Biochemist: The target is a DRBM domain-containing protein from Tulasnella sp. JGI-2019a, possibly just one domain of it, and the binder is an antibody Fv.

Target: MGKGKNGKAYGIIHDECRKRGHTLTKSVVQEGMQHTPTWIIALIVDQEHMYVGSARTKKGAIKEAAIKVAEAFGMVDVNLD

Starting design: VH: QVQLVQSGAEMKKPGASVKVSCKASGYTFLYYAIHWVRQAPGQGLEWMGWILLLVGRTNYAQKFQDWVTMTRDTSINTAYMELRLRSDDTAVYYCARVYGGEDFREKVDWGQGTLVTVSS VL: DIQMTQSPSFLSASVGDRVTITCRASQGVNNKLAWYQQKPGKAPKLLIYAASSLQRGVPSRFGGSGSGTEFTLTISSLQPEDFATYYCQQSLNGIRTFGPGTKVEIK

Where is the site?

Structural biologist: It centres on target strand residues I44, V45 and E48 to V52, with loop residues H22, D46 and Q47 and helix residues A72 and F73. Every structure and outcome here is computed, with no measured affinity behind it. Numbering is sequential along each chain, and binder residues always carry VH or VL. Each trial modifies the working design, meaning the best so far.

Biochemist: Would you expect VH R57->W with VH V98->K to destabilise the complex?

Structural biologist: Yes, it is likely much less stable. In CDR-H2, VH R57 only grazes target I44, while tryptophan rests against T25 and I44. In CDR-H3, VH V98 brushes target E48 and H49; lysine brushes only E48, forming no salt bridge. VH F104 also loses target Y51. An unpaired charge may be costly, but neither substitution is tested alone.

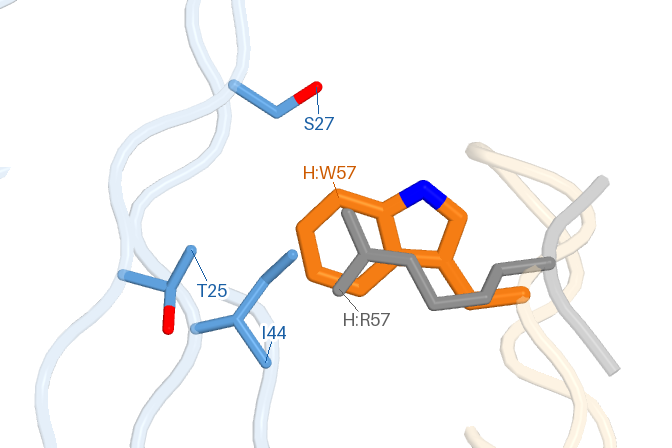
VH R57->W near target T25, S27 and I44, with the old side chain gray, the new one orange and target residues blue. These views use one predicted model apiece and draw its polar contacts as dashes; the description keeps to bonds found in a majority of the models.

Biochemist: Is binding gained or reduced with VH V55->I and VL R96->H?

Structural biologist: Gained, by prediction, so both enter the working design. VH I55 keeps light contact with target S27 and V29 and trades M50 for I44. In CDR-L3, VL R96's salt bridge to target E48 becomes a histidine hydrogen bond with close packing. A snugger fit may outweigh losing both the charge pair and VH D103's backbone bond to target A72, though the credit cannot be divided.

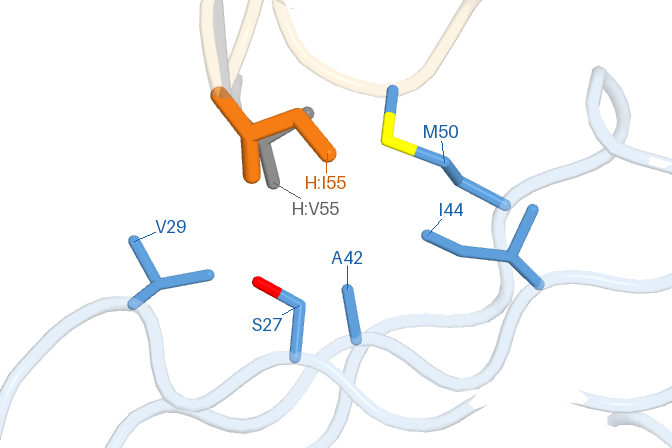
VH V55->I near target S27, V29, I44 and M50.

Biochemist: Is the interaction likely to be reinforced by VH Y32->W and VH L54->R?

Structural biologist: No, likely badly undermined. VH Y32 skims target M50, and VH L54 sits against V29, M50 and V52. The variant cannot be placed reliably, so its contacts are unknown. Charged arginine plausibly suits that greasy patch poorly, but tryptophan's bulk could also matter.

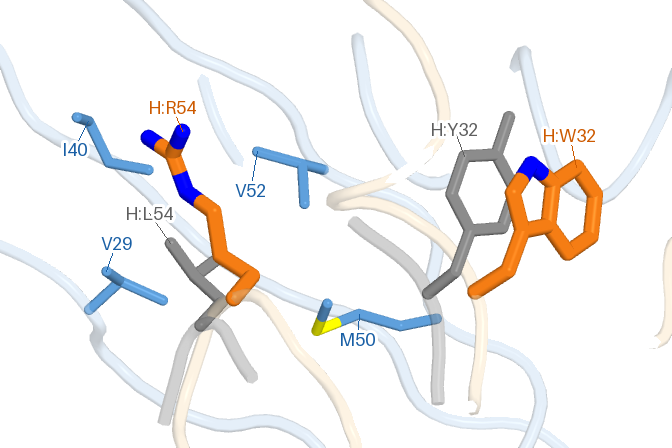
VH L54->R and VH Y32->W with target V29, I40, M50 and V52.

Biochemist: Compared with the working design, does a version with VH L52->F and VH F104->Y bind better?

Structural biologist: No, predicted binding declines sharply. VH L52 lies against target I44, E48 and M50; phenylalanine drops M50. VH F104 nestles among target H22, V45, Y51, A72 and F73. Tyrosine keeps the backbone bond to A72 and hydrogen-bonds to D46, but exchanges packing against Y51 and A72 for H49. VH H35 and VH W50 lose their grip on target E48, and the like-charged VH E106 comes close to it. That disruption seems to outweigh gains at VH I55 and VH D103.

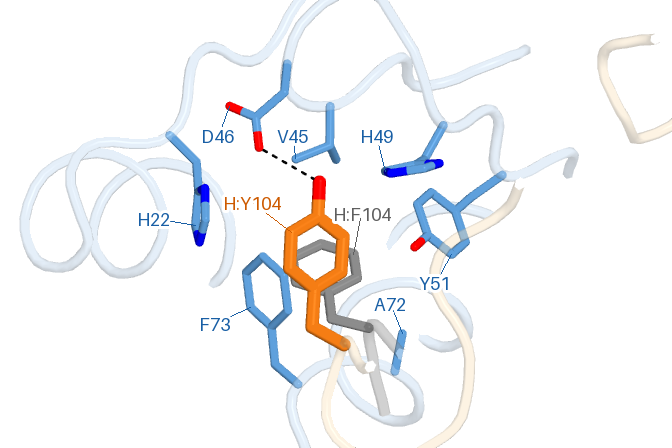
VH F104->Y among target H22, V45, D46, H49, Y51, A72 and F73.

Biochemist: Before I put VH G100->T with VL G94->T on the order sheet, does the pair hurt binding?

Structural biologist: Yes, binding is expected to suffer greatly. The backbone of VH G100 hydrogen-bonds to target H49, and VL G94 lightly meets D46, Q47 and E48. No dependable arrangement emerges for the variant. Branched threonine might crowd or reshape either loop.

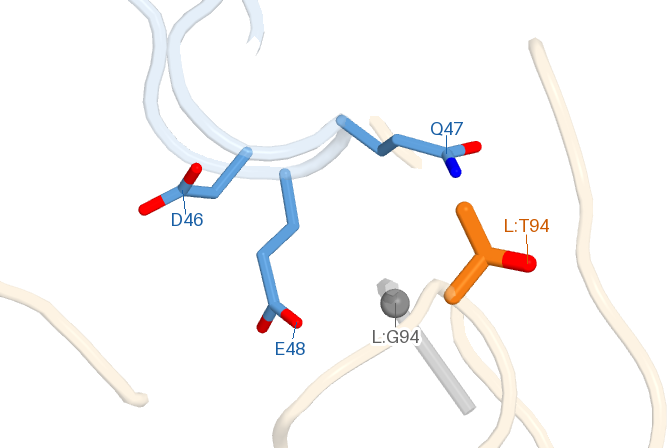
VL G94->T, laid onto the earlier design's pose, beside target D46, Q47 and E48.

Biochemist: Would VH I55->T compromise the binder's hold?

Structural biologist: Yes, probably severely. Isoleucine grazes target S27, V29 and I44; threonine reaches only S27, although VH R57 gains a hydrogen bond to target Q47. I infer that this position prefers a nonpolar side chain, though such light contacts hardly explain so large an effect.

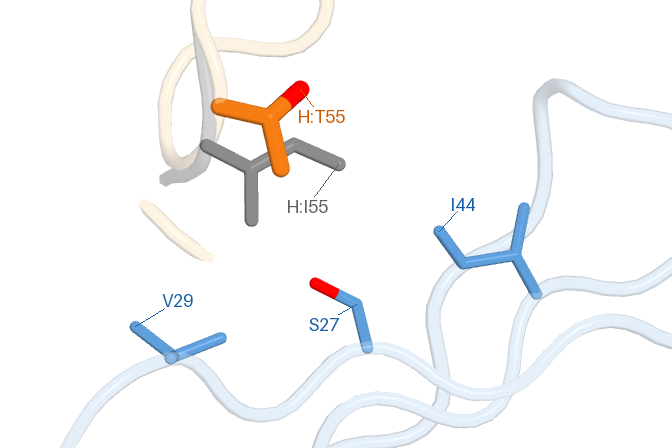
VH I55->T near target S27, V29 and I44.

Biochemist: Would you expect VH L53->Y to destabilise the complex?

Structural biologist: Yes, it is likely destabilised. Both side chains only just reach target M50, and VH E102 even gains a salt bridge to target R20. The contacts do not explain this result.

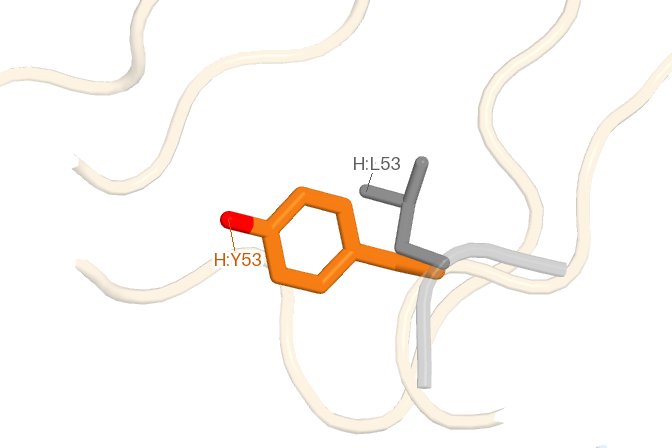
VH L53->Y, with no target residue close enough to draw.

Biochemist: Is binding gained or reduced with VH Y31->L and VH L54->Q?

Structural biologist: Greatly reduced, the prediction says. VH Y31 leans on target V52, and VH L54 covers V29, M50 and V52; where their replacements sit is uncertain. Both trials that make VH L54 polar fare badly, suggesting that the patch wants hydrophobic cover, though each includes another substitution.

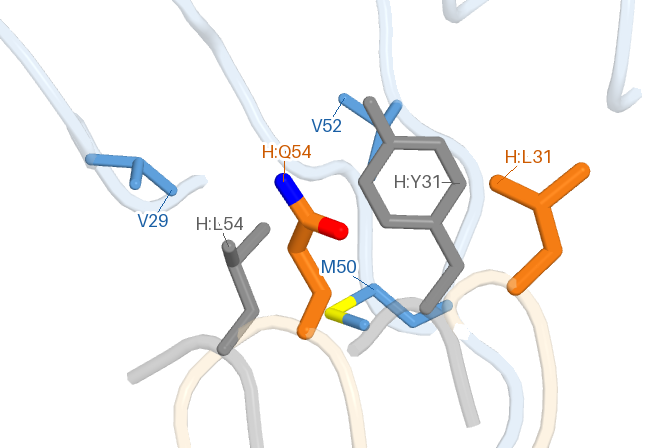
VH L54->Q and VH Y31->L with target V29, M50 and V52.

Biochemist: Is the interaction likely to be reinforced by VH G100->K?

Structural biologist: Yes, likely reinforced, and the working design takes it on. Glycine's backbone hydrogen bond to target H49 gives way to lysine lying against that residue, and VH D103 regains its backbone bond to target A72. No salt bridge appears, so lysine's long hydrocarbon stem may be what helps. The earlier threonine trial therefore cannot mean that glycine is required here.

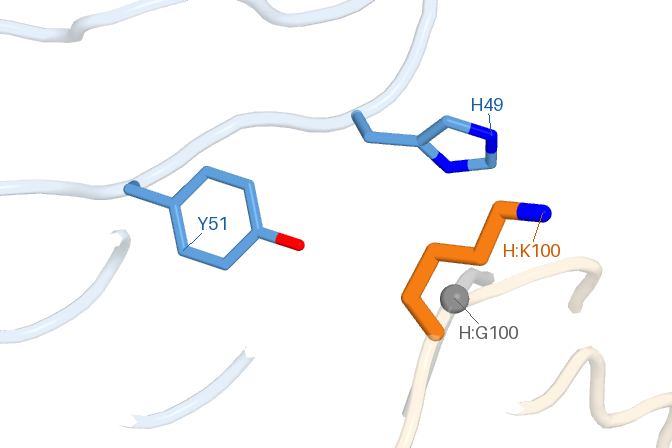
VH G100->K beside target H49 and Y51.

Biochemist: Against that working design, does the VH A33->G version bind better?

Structural biologist: No, computed binding declines. This CDR-H1 alanine makes glancing contact with target E48, while glycine makes none that lasts. Removing the methyl group may leave a gap or loosen the loop.

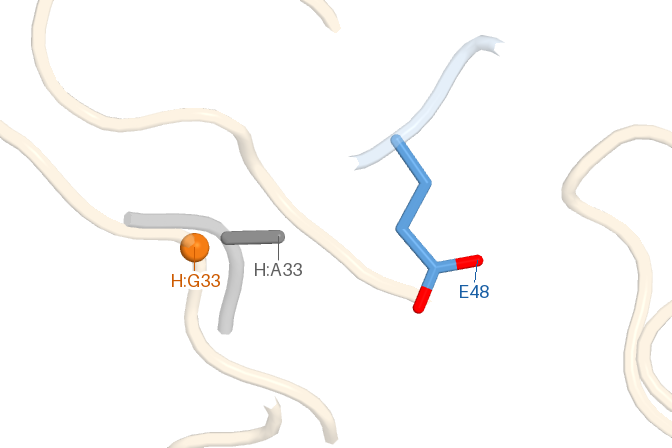
VH A33->G near target E48.

Biochemist: Before I order VH W50->S with VH G101->P, does that hurt binding?

Structural biologist: Yes, modelled binding suffers. VH W50 presses against target Q47 and E48, whereas serine has no stable contact. Hydrogen bonds from VH H35 to target E48 and VL N93 to target Q47 also vanish. VH P101 brushes target A72, as glycine does. Losing the large ring is a plausible cause, but proline's rigidity may contribute.

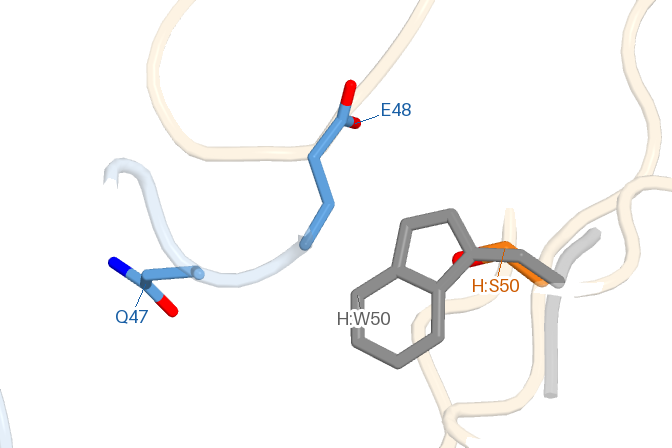
VH W50->S beside target Q47 and E48.

Biochemist: Would VH Y32->I with VH L52->P compromise the hold?

Structural biologist: Yes, likely by a wide margin. VH Y32 has only marginal contact with target M50, but VH L52 spans I44, E48 and M50. There is no trustworthy model of the new contacts. Proline could both remove leucine's reach and distort CDR-H2.

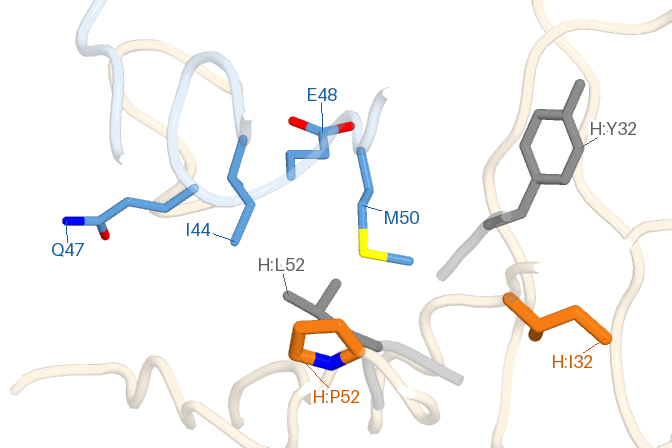
VH L52->P and VH Y32->I with target I44, Q47, E48 and M50.

Biochemist: Would you expect VH D103->Y with VL K32->R to destabilise the complex?

Structural biologist: No, it is likely stabilised, and both are carried forward. VH Y103 retains aspartate's backbone bond to target A72 and adds packing against G74. In CDR-L1, VL K32's salt bridge to target D46 is replaced by arginine hydrogen bonds to H22 and the G21 backbone. The ring offers more surface and arginine more hydrogen-bond donors; either could account for the gain.

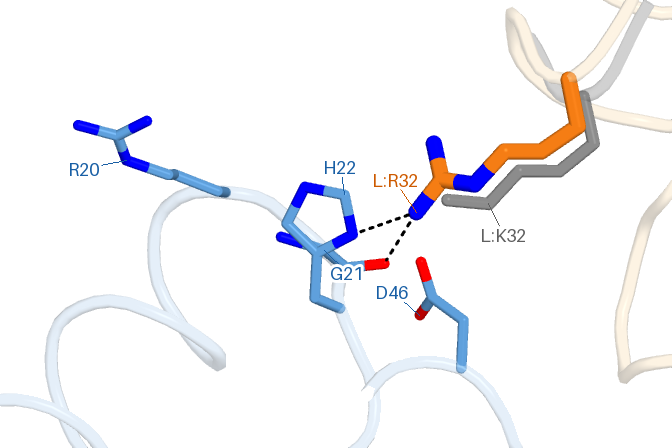
VL K32->R near target R20, G21, H22 and D46.

Biochemist: Is binding gained or reduced with VH Y32->M and VH L52->M?

Structural biologist: It is predicted to be much reduced. Each methionine keeps its predecessor's target contacts: VH M32 skims M50, and VH M52 covers I44, E48 and M50. However, VH H35 and VL N93 lose their hydrogen bonds to target E48 and Q47, while VH W50 gains one to E48. Similar packing may thus conceal a disturbed polar network.

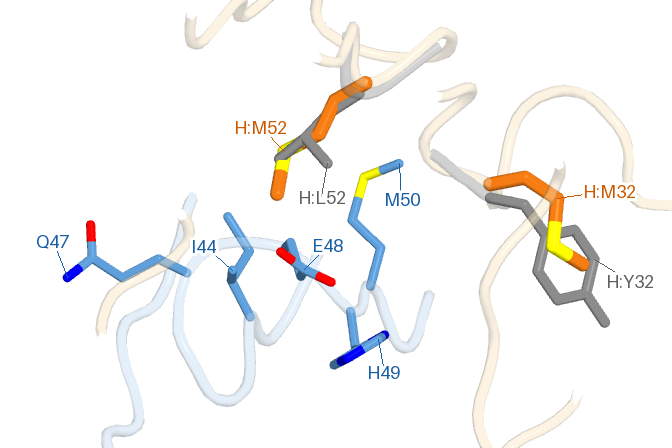
VH L52->M and VH Y32->M with target I44, Q47, E48, H49 and M50.

Biochemist: Is the interaction likely to be reinforced by VH E102->K and VL V29->I?

Structural biologist: No, likely left about as is, so neither is kept. VH E102 grazes target A72, and lysine grazes E71 too, without a salt bridge. Neither VL V29 nor its replacement steadily meets the target. Both positions appear peripheral.

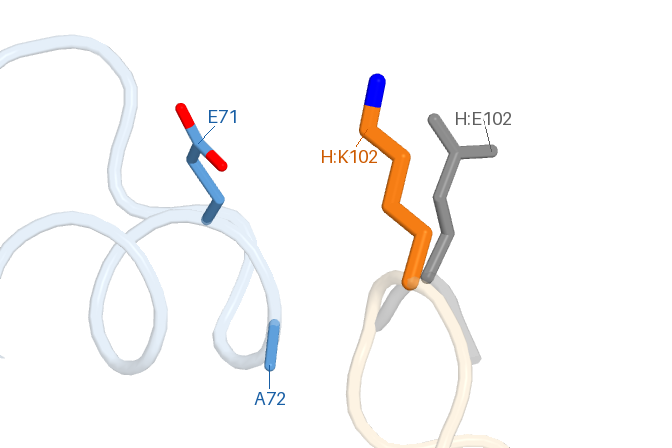
VH E102->K near target E71 and A72.

Biochemist: Compared with the working design, does VL N30->R improve binding?

Structural biologist: No, predicted binding is on a par, and the working design stands. Asparagine has no persistent contact, and arginine merely brushes target R20 and G21, probably too lightly to matter.

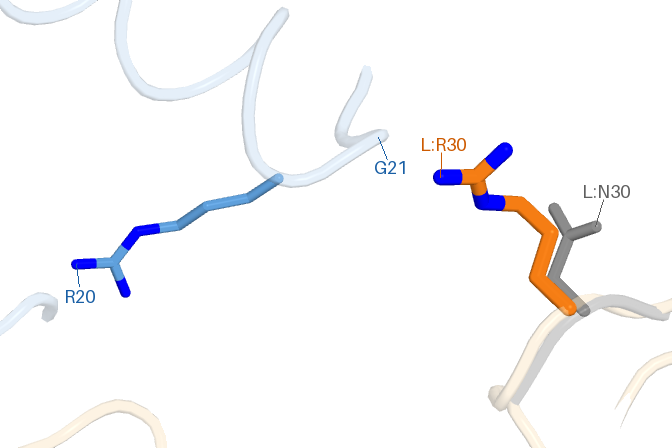
VL N30->R near target R20 and G21.

Biochemist: Which design comes out best overall?

Structural biologist: The one carrying VH V55->I, VH G100->K, VH D103->Y, VL K32->R and VL R96->H. It is predicted to bind far better than the starting design, with a confidently modelled interface.

Final design: VH: QVQLVQSGAEMKKPGASVKVSCKASGYTFLYYAIHWVRQAPGQGLEWMGWILLLIGRTNYAQKFQDWVTMTRDTSINTAYMELRLRSDDTAVYYCARVYKGEYFREKVDWGQGTLVTVSS VL: DIQMTQSPSFLSASVGDRVTITCRASQGVNNRLAWYQQKPGKAPKLLIYAASSLQRGVPSRFGGSGSGTEFTLTISSLQPEDFATYYCQQSLNGIHTFGPGTKVEIK

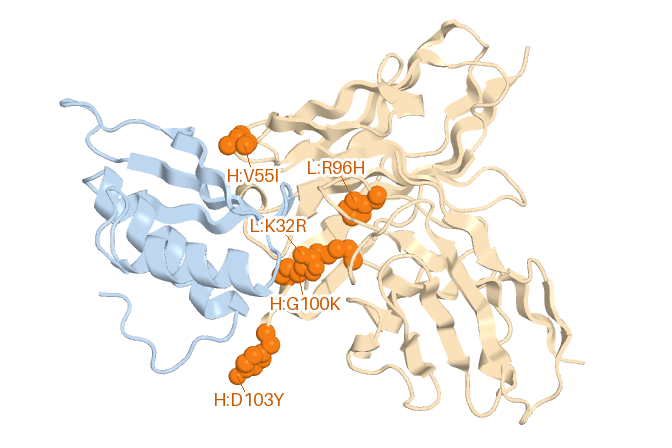
The whole final complex, with the target pale blue, the binder pale orange and side chains that differ from the start as orange spheres.

Biochemist: So what does this target want from a binder?

Structural biologist: The predictions favor hydrophobic cover over target V29, I44, M50 and V52, supplied by VH Y31, VH L52 and VH L54, with nonpolar VH I55 alongside. Around target Q47 and E48, they favor the large ring of VH W50 and hydrogen bonds from VH H35, VL H96 and the VL N93 backbone.

In CDR-H3, the preferred design lays the long VH K100 against target H49, aromatic VH Y103 against G74, and VH F104 against H22, V45 and F73, with both aromatic residues bonding through their backbones to A72. VL R32 hydrogen-bonds to target G21 and H22.

The predictions argue against threonine for VH I55, tyrosine for VH L53 and glycine for VH A33. Less certainly, because the substitutions come in pairs, they discourage replacing VH L52, making VH L54 polar or shrinking VH W50. They also warn against gaining a contact at the expense of the network around target Q47 and E48.